Designing an antibody against a Cupriavidus helix-turn-helix protein

A leucine on one of the target's helices offers a patch of hydrocarbon among polar and charged neighbours. The target is a helix-turn-helix domain-containing protein from Cupriavidus sp. amp6, possibly a single domain of it, and the binder is an antibody Fv. Every structure and outcome here is computed, and no binding has been measured.

Target sequence: MKCTIELNDVEKRTLQELALGHPYEDFRARGQGMVLLDAGQRVHEIATQLDVSKKTVYNWMNAWREKGLCGLLNGHKGGRPRSLSEDM

Starting antibody: VH: EVQLVESGGGLVKPGGSLRLSCAASGFTVSDNLMNWVRQAPGKGLEWVGRIVSKHLGGPTDYAAPVKGRFTISRDDSKNTLYLQMNSLKSEDTAVYYCTTSGDGPDYFGALAYWGQGTLVTVSS VL: QSVLTQPPSVSGAPGQRVTISCTGSSSNIGSGLFVYWYQQLPGTAPKLIIYGKNNRPSGVPDRFSASKSGPSASLAITGLQAEDEADYYCQSIRFGRRPIPVFGTGTKVTVL

The two are predicted to dock like this:
Amino acid sequence: MKCTIELNDVEKRTLQELALGHPYEDFRARGQGMVLLDAGQRVHEIATQLDVSKKTVYNWMNAWREKGLCGLLNGHKGGRPRSLSEDM
Amino acid sequence: EVQLVESGGGLVKPGGSLRLSCAASGFTVSDNLMNWVRQAPGKGLEWVGRIVSKHLGGPTDYAAPVKGRFTISRDDSKNTLYLQMNSLKSEDTAVYYCTTSGDGPDYFGALAYWGQGTLVTVSS
Amino acid sequence: QSVLTQPPSVSGAPGQRVTISCTGSSSNIGSGLFVYWYQQLPGTAPKLIIYGKNNRPSGVPDRFSASKSGPSASLAITGLQAEDEADYYCQSIRFGRRPIPVFGTGTKVTVL
Repeated sequence: MKCTIELNDVEKRTLQELALGHPYEDFRARGQGMVLLDAGQRVHEIATQLDVSKKTVYNWMNAWREKGLCGLLNGHKGGRPRSLSEDM
Repeated sequence: EVQLVESGGGLVKPGGSLRLSCAASGFTVSDNLMNWVRQAPGKGLEWVGRIVSKHLGGPTDYAAPVKGRFTISRDDSKNTLYLQMNSLKSEDTAVYYCTTSGDGPDYFGALAYWGQGTLVTVSS
Repeated sequence: QSVLTQPPSVSGAPGQRVTISCTGSSSNIGSGLFVYWYQQLPGTAPKLIIYGKNNRPSGVPDRFSASKSGPSASLAITGLQAEDEADYYCQSIRFGRRPIPVFGTGTKVTVL
């Protein structure tokens, strides 16, 4: 099974911002997973470091391959990010 | 040219309050993740807290020893970062630095730019 | 708070090579994959000297280099000079719920 992810510089910067600063914990974890995959870490190491299953890491890889960032941001379990209010 | 200049340090008694400022030039504070790092005299570096870019909602995070006592904020019109320190303890005595990352993905998580630091002394 | 372990001090004569290790603990740590190095001269702020895999910011001489092996990283200073006498810190990212910078304990380099 091929476990490589190739990111261009724009994709790297976007995922790094997600990894460090997204207000939702699960999106931070997904961003971290992608940054570590691009850096060449193995799925097992990422799963241990992020306290998730290997299946979860493979699911992030597949979501990215299918739909890019939109795939990764699907299925959020928390509330809305606090970046902007929708109450207008 | 990127510059960070801290100010507002001084002598304060335990239980007191102090607000540190970090004036930035050469980049926009609200577009960047900003950190506070401290160094007690003769000791190592310790991360204090951060504020995330405005685009991501500006959430803050704090190290356990300061959580609930310190508050990070910014004033976008002045391009300035703040650290409000309340209920100060002797163990908060340190030089306080504001820091941020460099440009580009190779700087991921690195602290490329530092101010000169400002000394806070908490003493009876 | 998590910390990376460094030797408290290392020393060498002018022209020699010194190395500074940086290792994580089992309970906290950056993977060693993203390890950065700082030089702190007496009375000054830390200065980034190594980022990325082994990149040096402009003005940092090539006698400074870094390597990584498994969970450990190393800074090497070759051709040791008097101005290299300083404190050196490694830094990584603790990945997890709240990714934050994690610093090493610091190493004083003495030039004999």

Numbering runs sequentially along each chain rather than following an antibody scheme. Each candidate is built from and compared with the reference, the best design so far, which at first is the starting antibody.

1. Heavy-chain His55 in CDR-H2 grazes target Glu17, and heavy-chain Gly104 in CDR-H3 grazes target Arg13. What follows from combining His55Leu and Gly104Gln? Prediction: Computed binding is essentially unchanged, and the reference stays. Leu55 still brushes Glu17, while Gln104 finds no lasting partner. The pose shifts, bringing heavy-chain Leu56 against target His22. Both swapped positions seem peripheral.

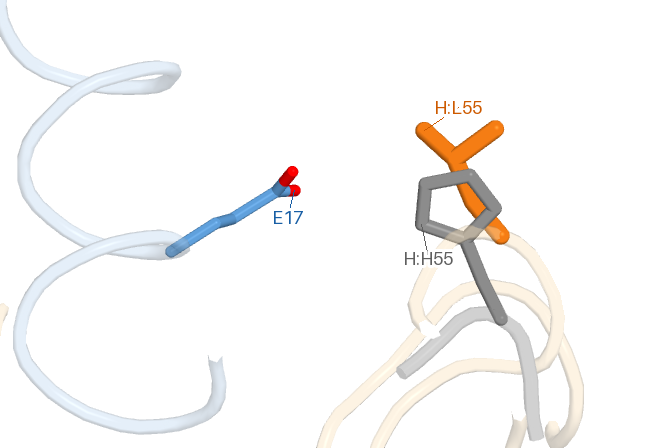
Heavy-chain His55Leu beside target Glu17, with the old side chain gray, the new one orange and target residues blue. Dashes in these pictures mark polar contacts in a single prediction; only those that persist from model to model count as bonds in the text.

2. Light-chain Pro99 in CDR-L3 rests against target Leu20 and Gln32. How does Pro99Gln fare? Prediction: The swap is expected to reduce affinity sharply and is dropped. The complex cannot be placed reliably, so new contacts are unknown. Proline's compact ring probably both fits this spot and shapes the loop, which flexible, polar glutamine would not do.

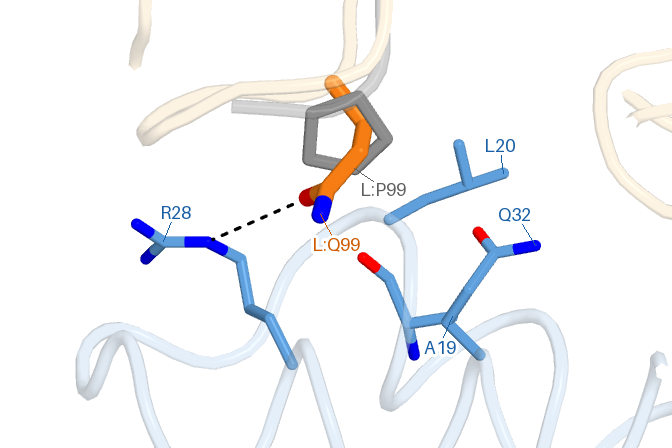
Light-chain Pro99Gln with target Ala19, Leu20, Arg28 and Gln32.

3. Heavy-chain Leu56 lies against target Glu17 and Gly21, while light-chain Phe95 in CDR-L3 covers target Gln32, Leu36 and Gln49. What do Leu56Ile and Phe95Asn do together? Prediction: The calculation strongly disfavors the pair, which is discarded. No trustworthy pose emerges. Losing the aromatic ring is a plausible cause, but isoleucine's different branching could also contribute.

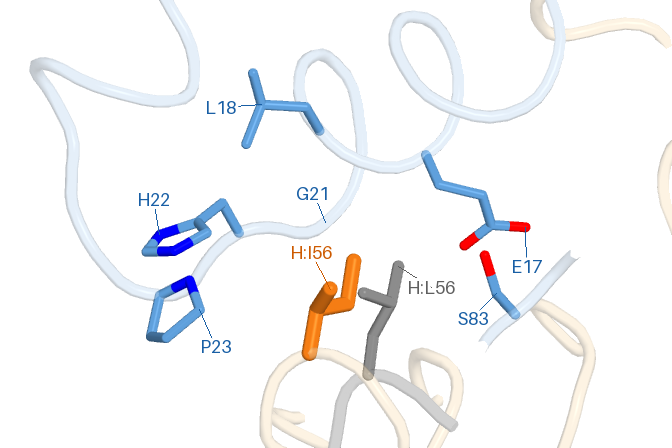
Heavy-chain Leu56Ile near target Glu17, Leu18, Gly21 and His22.

4. Heavy-chain Asp103 in CDR-H3 has no persistent contact with the target. What is the effect of reversing its charge with Asp103Arg? Prediction: The swap is expected to enhance affinity, and this candidate becomes the reference. Arg103 makes no lasting contact either, so the contacts leave the gain unexplained. Loop shape or longer-range electrostatics may be involved.

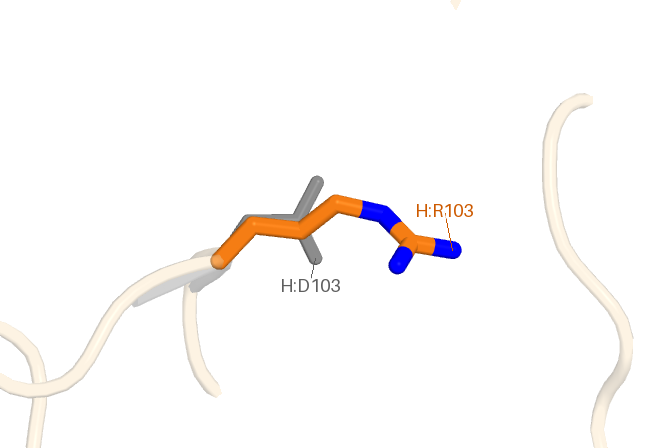
Heavy-chain Asp103Arg, with no target residue close enough to draw.

5. Light-chain Val35 in CDR-L1 makes no steady target contact. Light-chain Arg97 in CDR-L3 lies along target Glu25, forms a salt bridge with it, and hydrogen-bonds through its backbone to target Arg28. What happens with Val35Leu plus Arg97Ser? Prediction: Predicted binding is improved, and both swaps are carried forward. Leu35 stays off the target. Ser97 gives up the salt bridge, keeps the backbone bond and adds a side-chain bond to Arg28. Light-chain Arg98 now leans on Arg28 and bonds to the backbone of target Leu20, while heavy-chain Arg50 loses its bond to that backbone and heavy-chain Val52 leaves target Gly21. The loop may settle better, though neither swap can be credited alone.

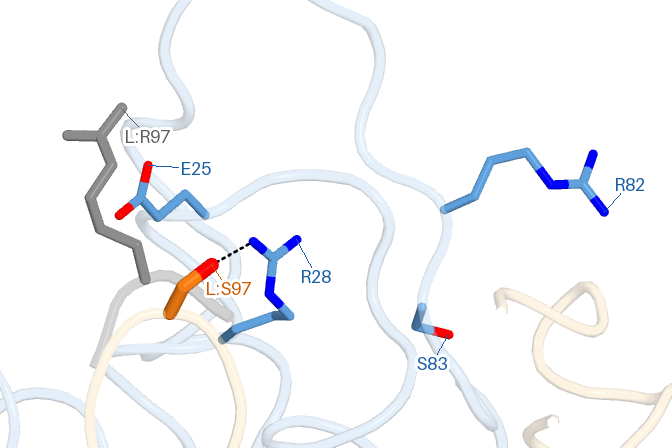
Light-chain Arg97Ser with target Glu25, Arg28, Arg82 and Ser83.

6. Heavy-chain Gly109 in CDR-H3 has no side chain and no steady target contact. What does Gly109Leu bring? Prediction: The swap is predicted to improve binding and joins the reference. Leu109 presses against target Leu20, and burying the two nonpolar surfaces likely explains the gain. It comes even though light-chain Leu33 loses touch with target Gln41, and light-chain Phe34 with target Ala39.

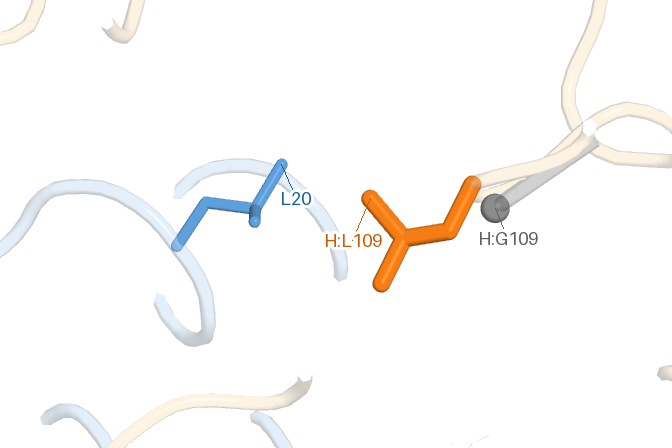
Heavy-chain Gly109Leu beside target Leu20.

7. Heavy-chain Phe108 in CDR-H3 sits against target Gln16 and Leu20. How does the larger ring of Phe108Trp compare? Prediction: Expected affinity stays about level, so phenylalanine remains. Trp108 keeps those contacts and also reaches target Ala19 and Val35. The site apparently has room for either ring without rewarding the extra surface.

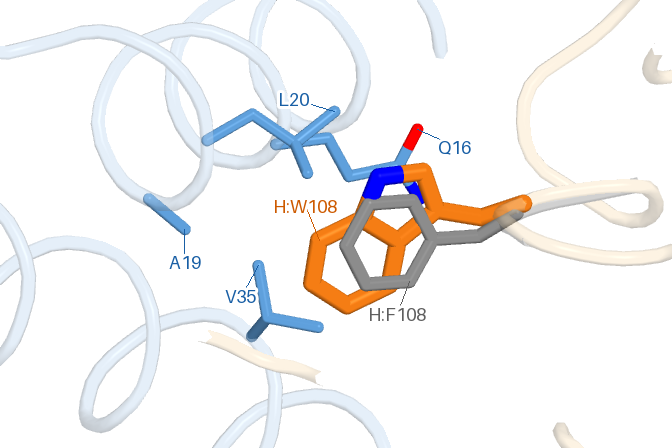
Heavy-chain Phe108Trp among target Gln16, Ala19, Leu20 and Val35.

8. In CDR-L1, light-chain Ser31 hydrogen-bonds to the backbone of target Ala39, and light-chain Leu33 touches the same residue. What comes of Ser31Lys with Leu33Phe? Prediction: The calculation has no clear preference, and the reference holds. Lys31 forms a salt bridge with target Glu45 but approaches positively charged target Arg42. Phe33 spreads over target Ala39, Gly40 and Gln41, and light-chain Phe34 regains Ala39. Repulsion and the lost hydrogen bond may offset these additions.

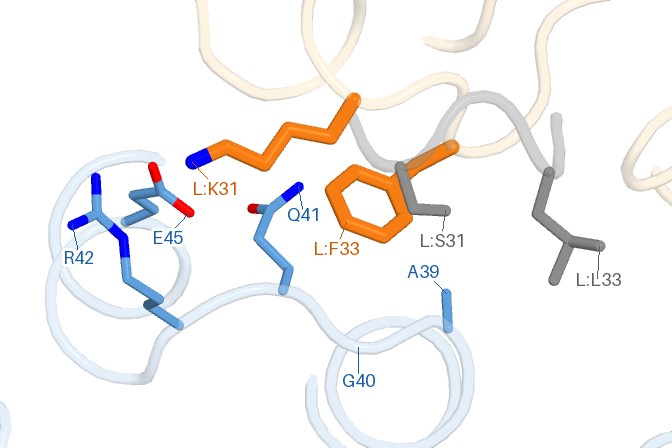
Light-chain Ser31Lys and Leu33Phe with target Ala39, Gly40, Gln41, Arg42 and Glu45.

9. Heavy-chain Leu109 contacts target Leu20, and light-chain Ser97 bonds to target Arg28 through backbone and side chain. How do Leu109Lys and Ser97Gln perform? Prediction: Predicted binding is greatly reduced, and neither is kept. Lys109 loses steady contact, although Gln97 bonds to target Glu25, Arg28 and Gln32. Heavy-chain Tyr107 meets Leu20, and heavy-chain Pro105 leaves target Lys12. Replacing a nonpolar partner of Leu20 with a charge is the likelier cost, but the swaps are not separated.

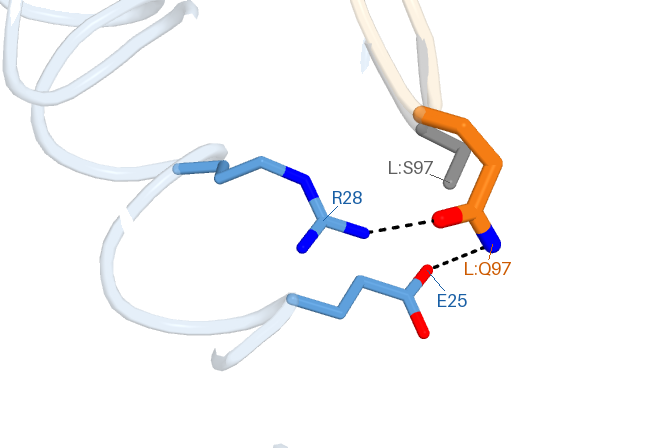
Light-chain Ser97Gln with target Glu25 and Arg28.

10. Light-chain Phe95 now rests on target Gln32 and Leu36. What does Phe95His do? Prediction: It is predicted to impair binding, so phenylalanine stays. His95 hydrogen-bonds to Gln32 and touches target Leu36 and Gln49. A smaller, more polar ring probably covers Leu36 less effectively, a reading that also fits the candidate carrying asparagine here.

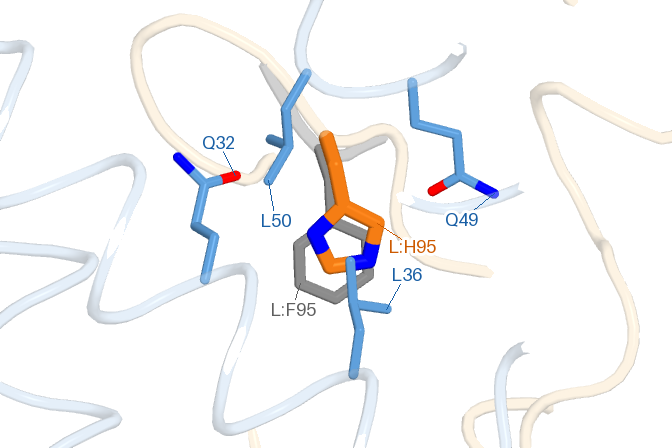
Light-chain Phe95His among target Gln32, Leu36, Gln49 and Leu50.

11. Light-chain Ser97 uses both its hydroxyl and its backbone to engage target Arg28. What is the result of Ser97Gly? Prediction: Modelled affinity hardly moves, and serine is retained. Gly97 makes backbone bonds to target Arg28 and Gln32, while light-chain Arg98 gains packing against target Leu20. The hydroxyl therefore looks dispensable.

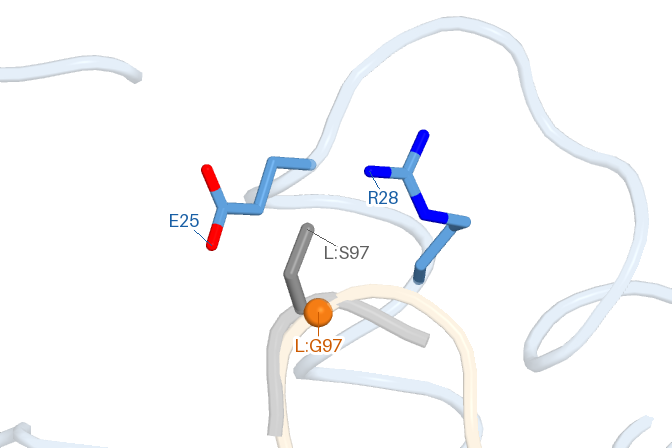
Light-chain Ser97Gly near target Glu25 and Arg28.

12. Light-chain Pro99 still lies against target Leu20 and Gln32. Where does Pro99Arg lead? Prediction: The swap is heavily disfavored by the calculation and is set aside. As with glutamine, the model finds no dependable arrangement. Losing the ring's fit and rigidity could explain both results, with a positive charge near target Arg28 perhaps adding to the cost.

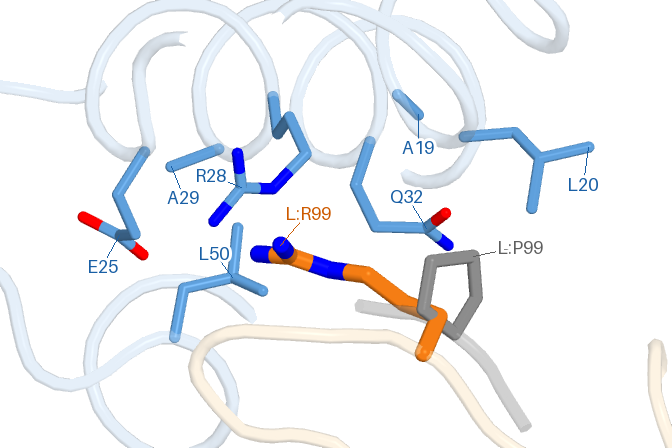
Light-chain Pro99Arg surrounded by target residues including Leu20, Glu25, Arg28 and Gln32.

13. Heavy-chain Leu33 in CDR-H1 holds no regular target contact. What follows from Leu33Gly? Prediction: Predicted binding is unchanged, as is the reference. Gly33 also stays clear, while light-chain Phe34 picks up target Ala39 and light-chain Arg98 packs against target Leu20. This heavy-chain leucine seems to contribute little.

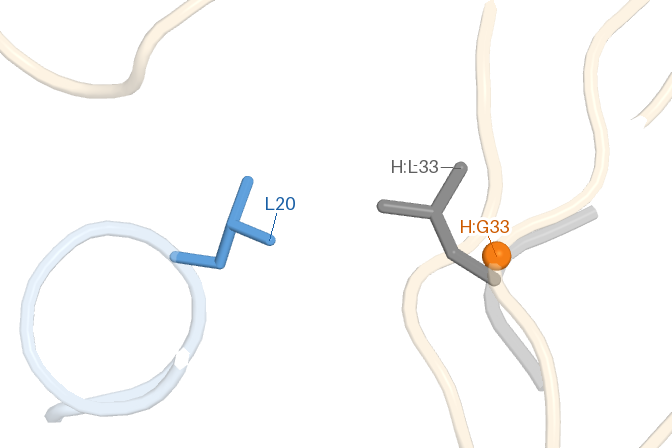
Heavy-chain Leu33Gly near target Leu20.

14. Light-chain Leu33 touches target Ala39. How does Leu33Met compare? Prediction: The two are computed to bind about equally, and leucine stays. Met33 preserves the contact, and light-chain Phe34 also reaches Ala39. This edge appears to accept various nonpolar side chains, as the earlier phenylalanine also suggests.

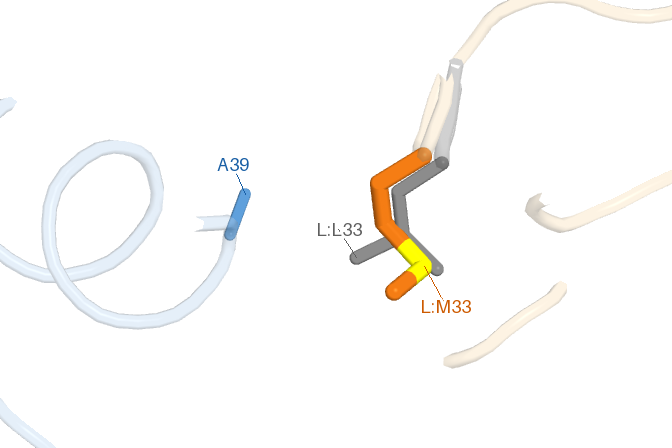
Light-chain Leu33Met beside target Ala39.

15. Light-chain Phe34 contacts target Val35. Light-chain Arg98 bonds to the backbone of target Leu20 and lies against target Arg28 despite their shared charge. What do Phe34Tyr and Arg98Lys yield? Prediction: No clear change in affinity is expected, and the pair is not adopted. Tyr34 keeps Val35 and hydrogen-bonds to target Gln16. Lys98 remains against Arg28 but loses the backbone bond. Heavy-chain Val52 meets Leu20 as heavy-chain Phe108 leaves it. The gains and losses may cancel.

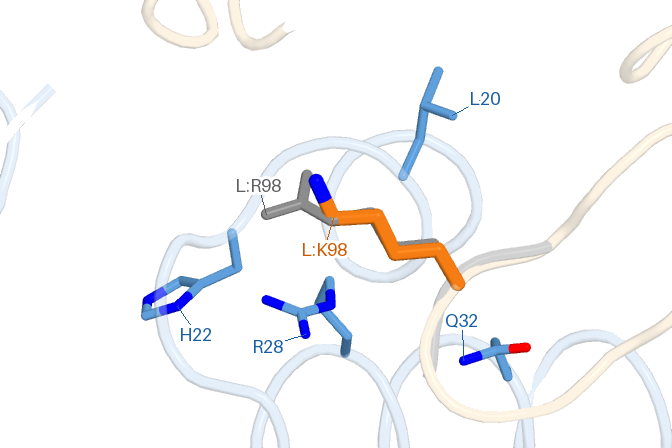
Light-chain Arg98Lys with target Leu20, His22, Arg28 and Gln32.

16. Heavy-chain Pro105 in CDR-H3 touches target Asp9 and Lys12 and bonds through its backbone to target Gln16, while light-chain Pro99 meets target Leu20 and Gln32. What happens with Pro105Leu and Pro99Leu? Prediction: Together they are expected to reduce affinity, and the prolines stay. Both leucines keep the old contacts, with Leu105 adding target Arg13 and Leu99 adding target Ala19. Heavy-chain Arg103 and light-chain Ser27 gain backbone bonds to Arg13 and target Gln49 respectively, and heavy-chain Val52 replaces heavy-chain Phe108 on Leu20. Looser loops may outweigh the added contacts, though neither swap is isolated.

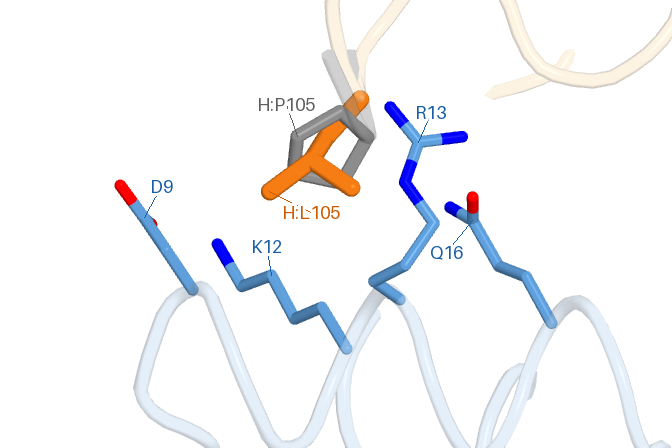
Heavy-chain Pro105Leu with target Asp9, Lys12, Arg13 and Gln16.

The best design overall is candidate 6, carrying heavy-chain Asp103Arg and Gly109Leu with light-chain Val35Leu and Arg97Ser. Its interface is modelled with confidence, and its predicted binding is far better than that of the starting antibody.

Final antibody: VH: EVQLVESGGGLVKPGGSLRLSCAASGFTVSDNLMNWVRQAPGKGLEWVGRIVSKHLGGPTDYAAPVKGRFTISRDDSKNTLYLQMNSLKSEDTAVYYCTTSGRGPDYFLALAYWGQGTLVTVSS VL: QSVLTQPPSVSGAPGQRVTISCTGSSSNIGSGLFLYWYQQLPGTAPKLIIYGKNNRPSGVPDRFSASKSGPSASLAITGLQAEDEADYYCQSIRFGSRPIPVFGTGTKVTVL

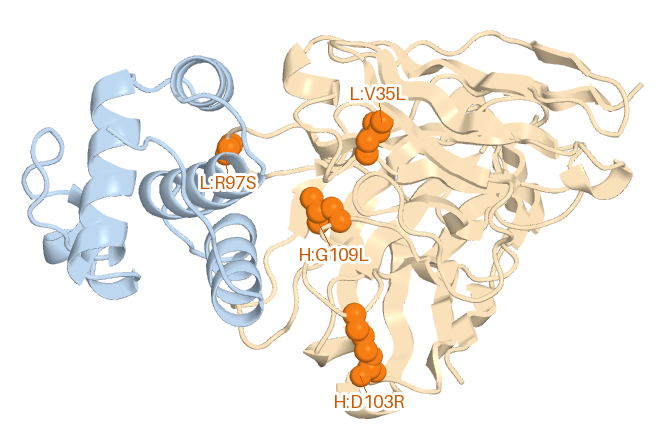
The whole final complex, with the target pale blue, the antibody pale orange and side chains that differ from the start as orange spheres.

For this target, the predictions favor nonpolar cover around its Leu20, supplied by leucine at heavy-chain 109, an aromatic ring at heavy-chain 108 and proline at light-chain 99. They favor phenylalanine at light-chain 95 over target Gln32 and Leu36. Light-chain 97 does well with serine or glycine, its backbone bonding to target Arg28, and needs no salt bridge to target Glu25. Arginine is preferred to aspartate at heavy-chain 103, for reasons the contacts do not reveal.

Heavy-chain Leu56 and Pro105 and light-chain Phe34 complete the main packing, though they are only ever swapped alongside other residues. Light-chain 33 looks tolerant of different nonpolar side chains. The predictions argue against long polar or charged residues at light-chain 99, polar replacements at light-chain 95 and, less certainly, lysine at heavy-chain 109. Extra contacts alone are a poor guide, since several candidates add them with no predicted benefit.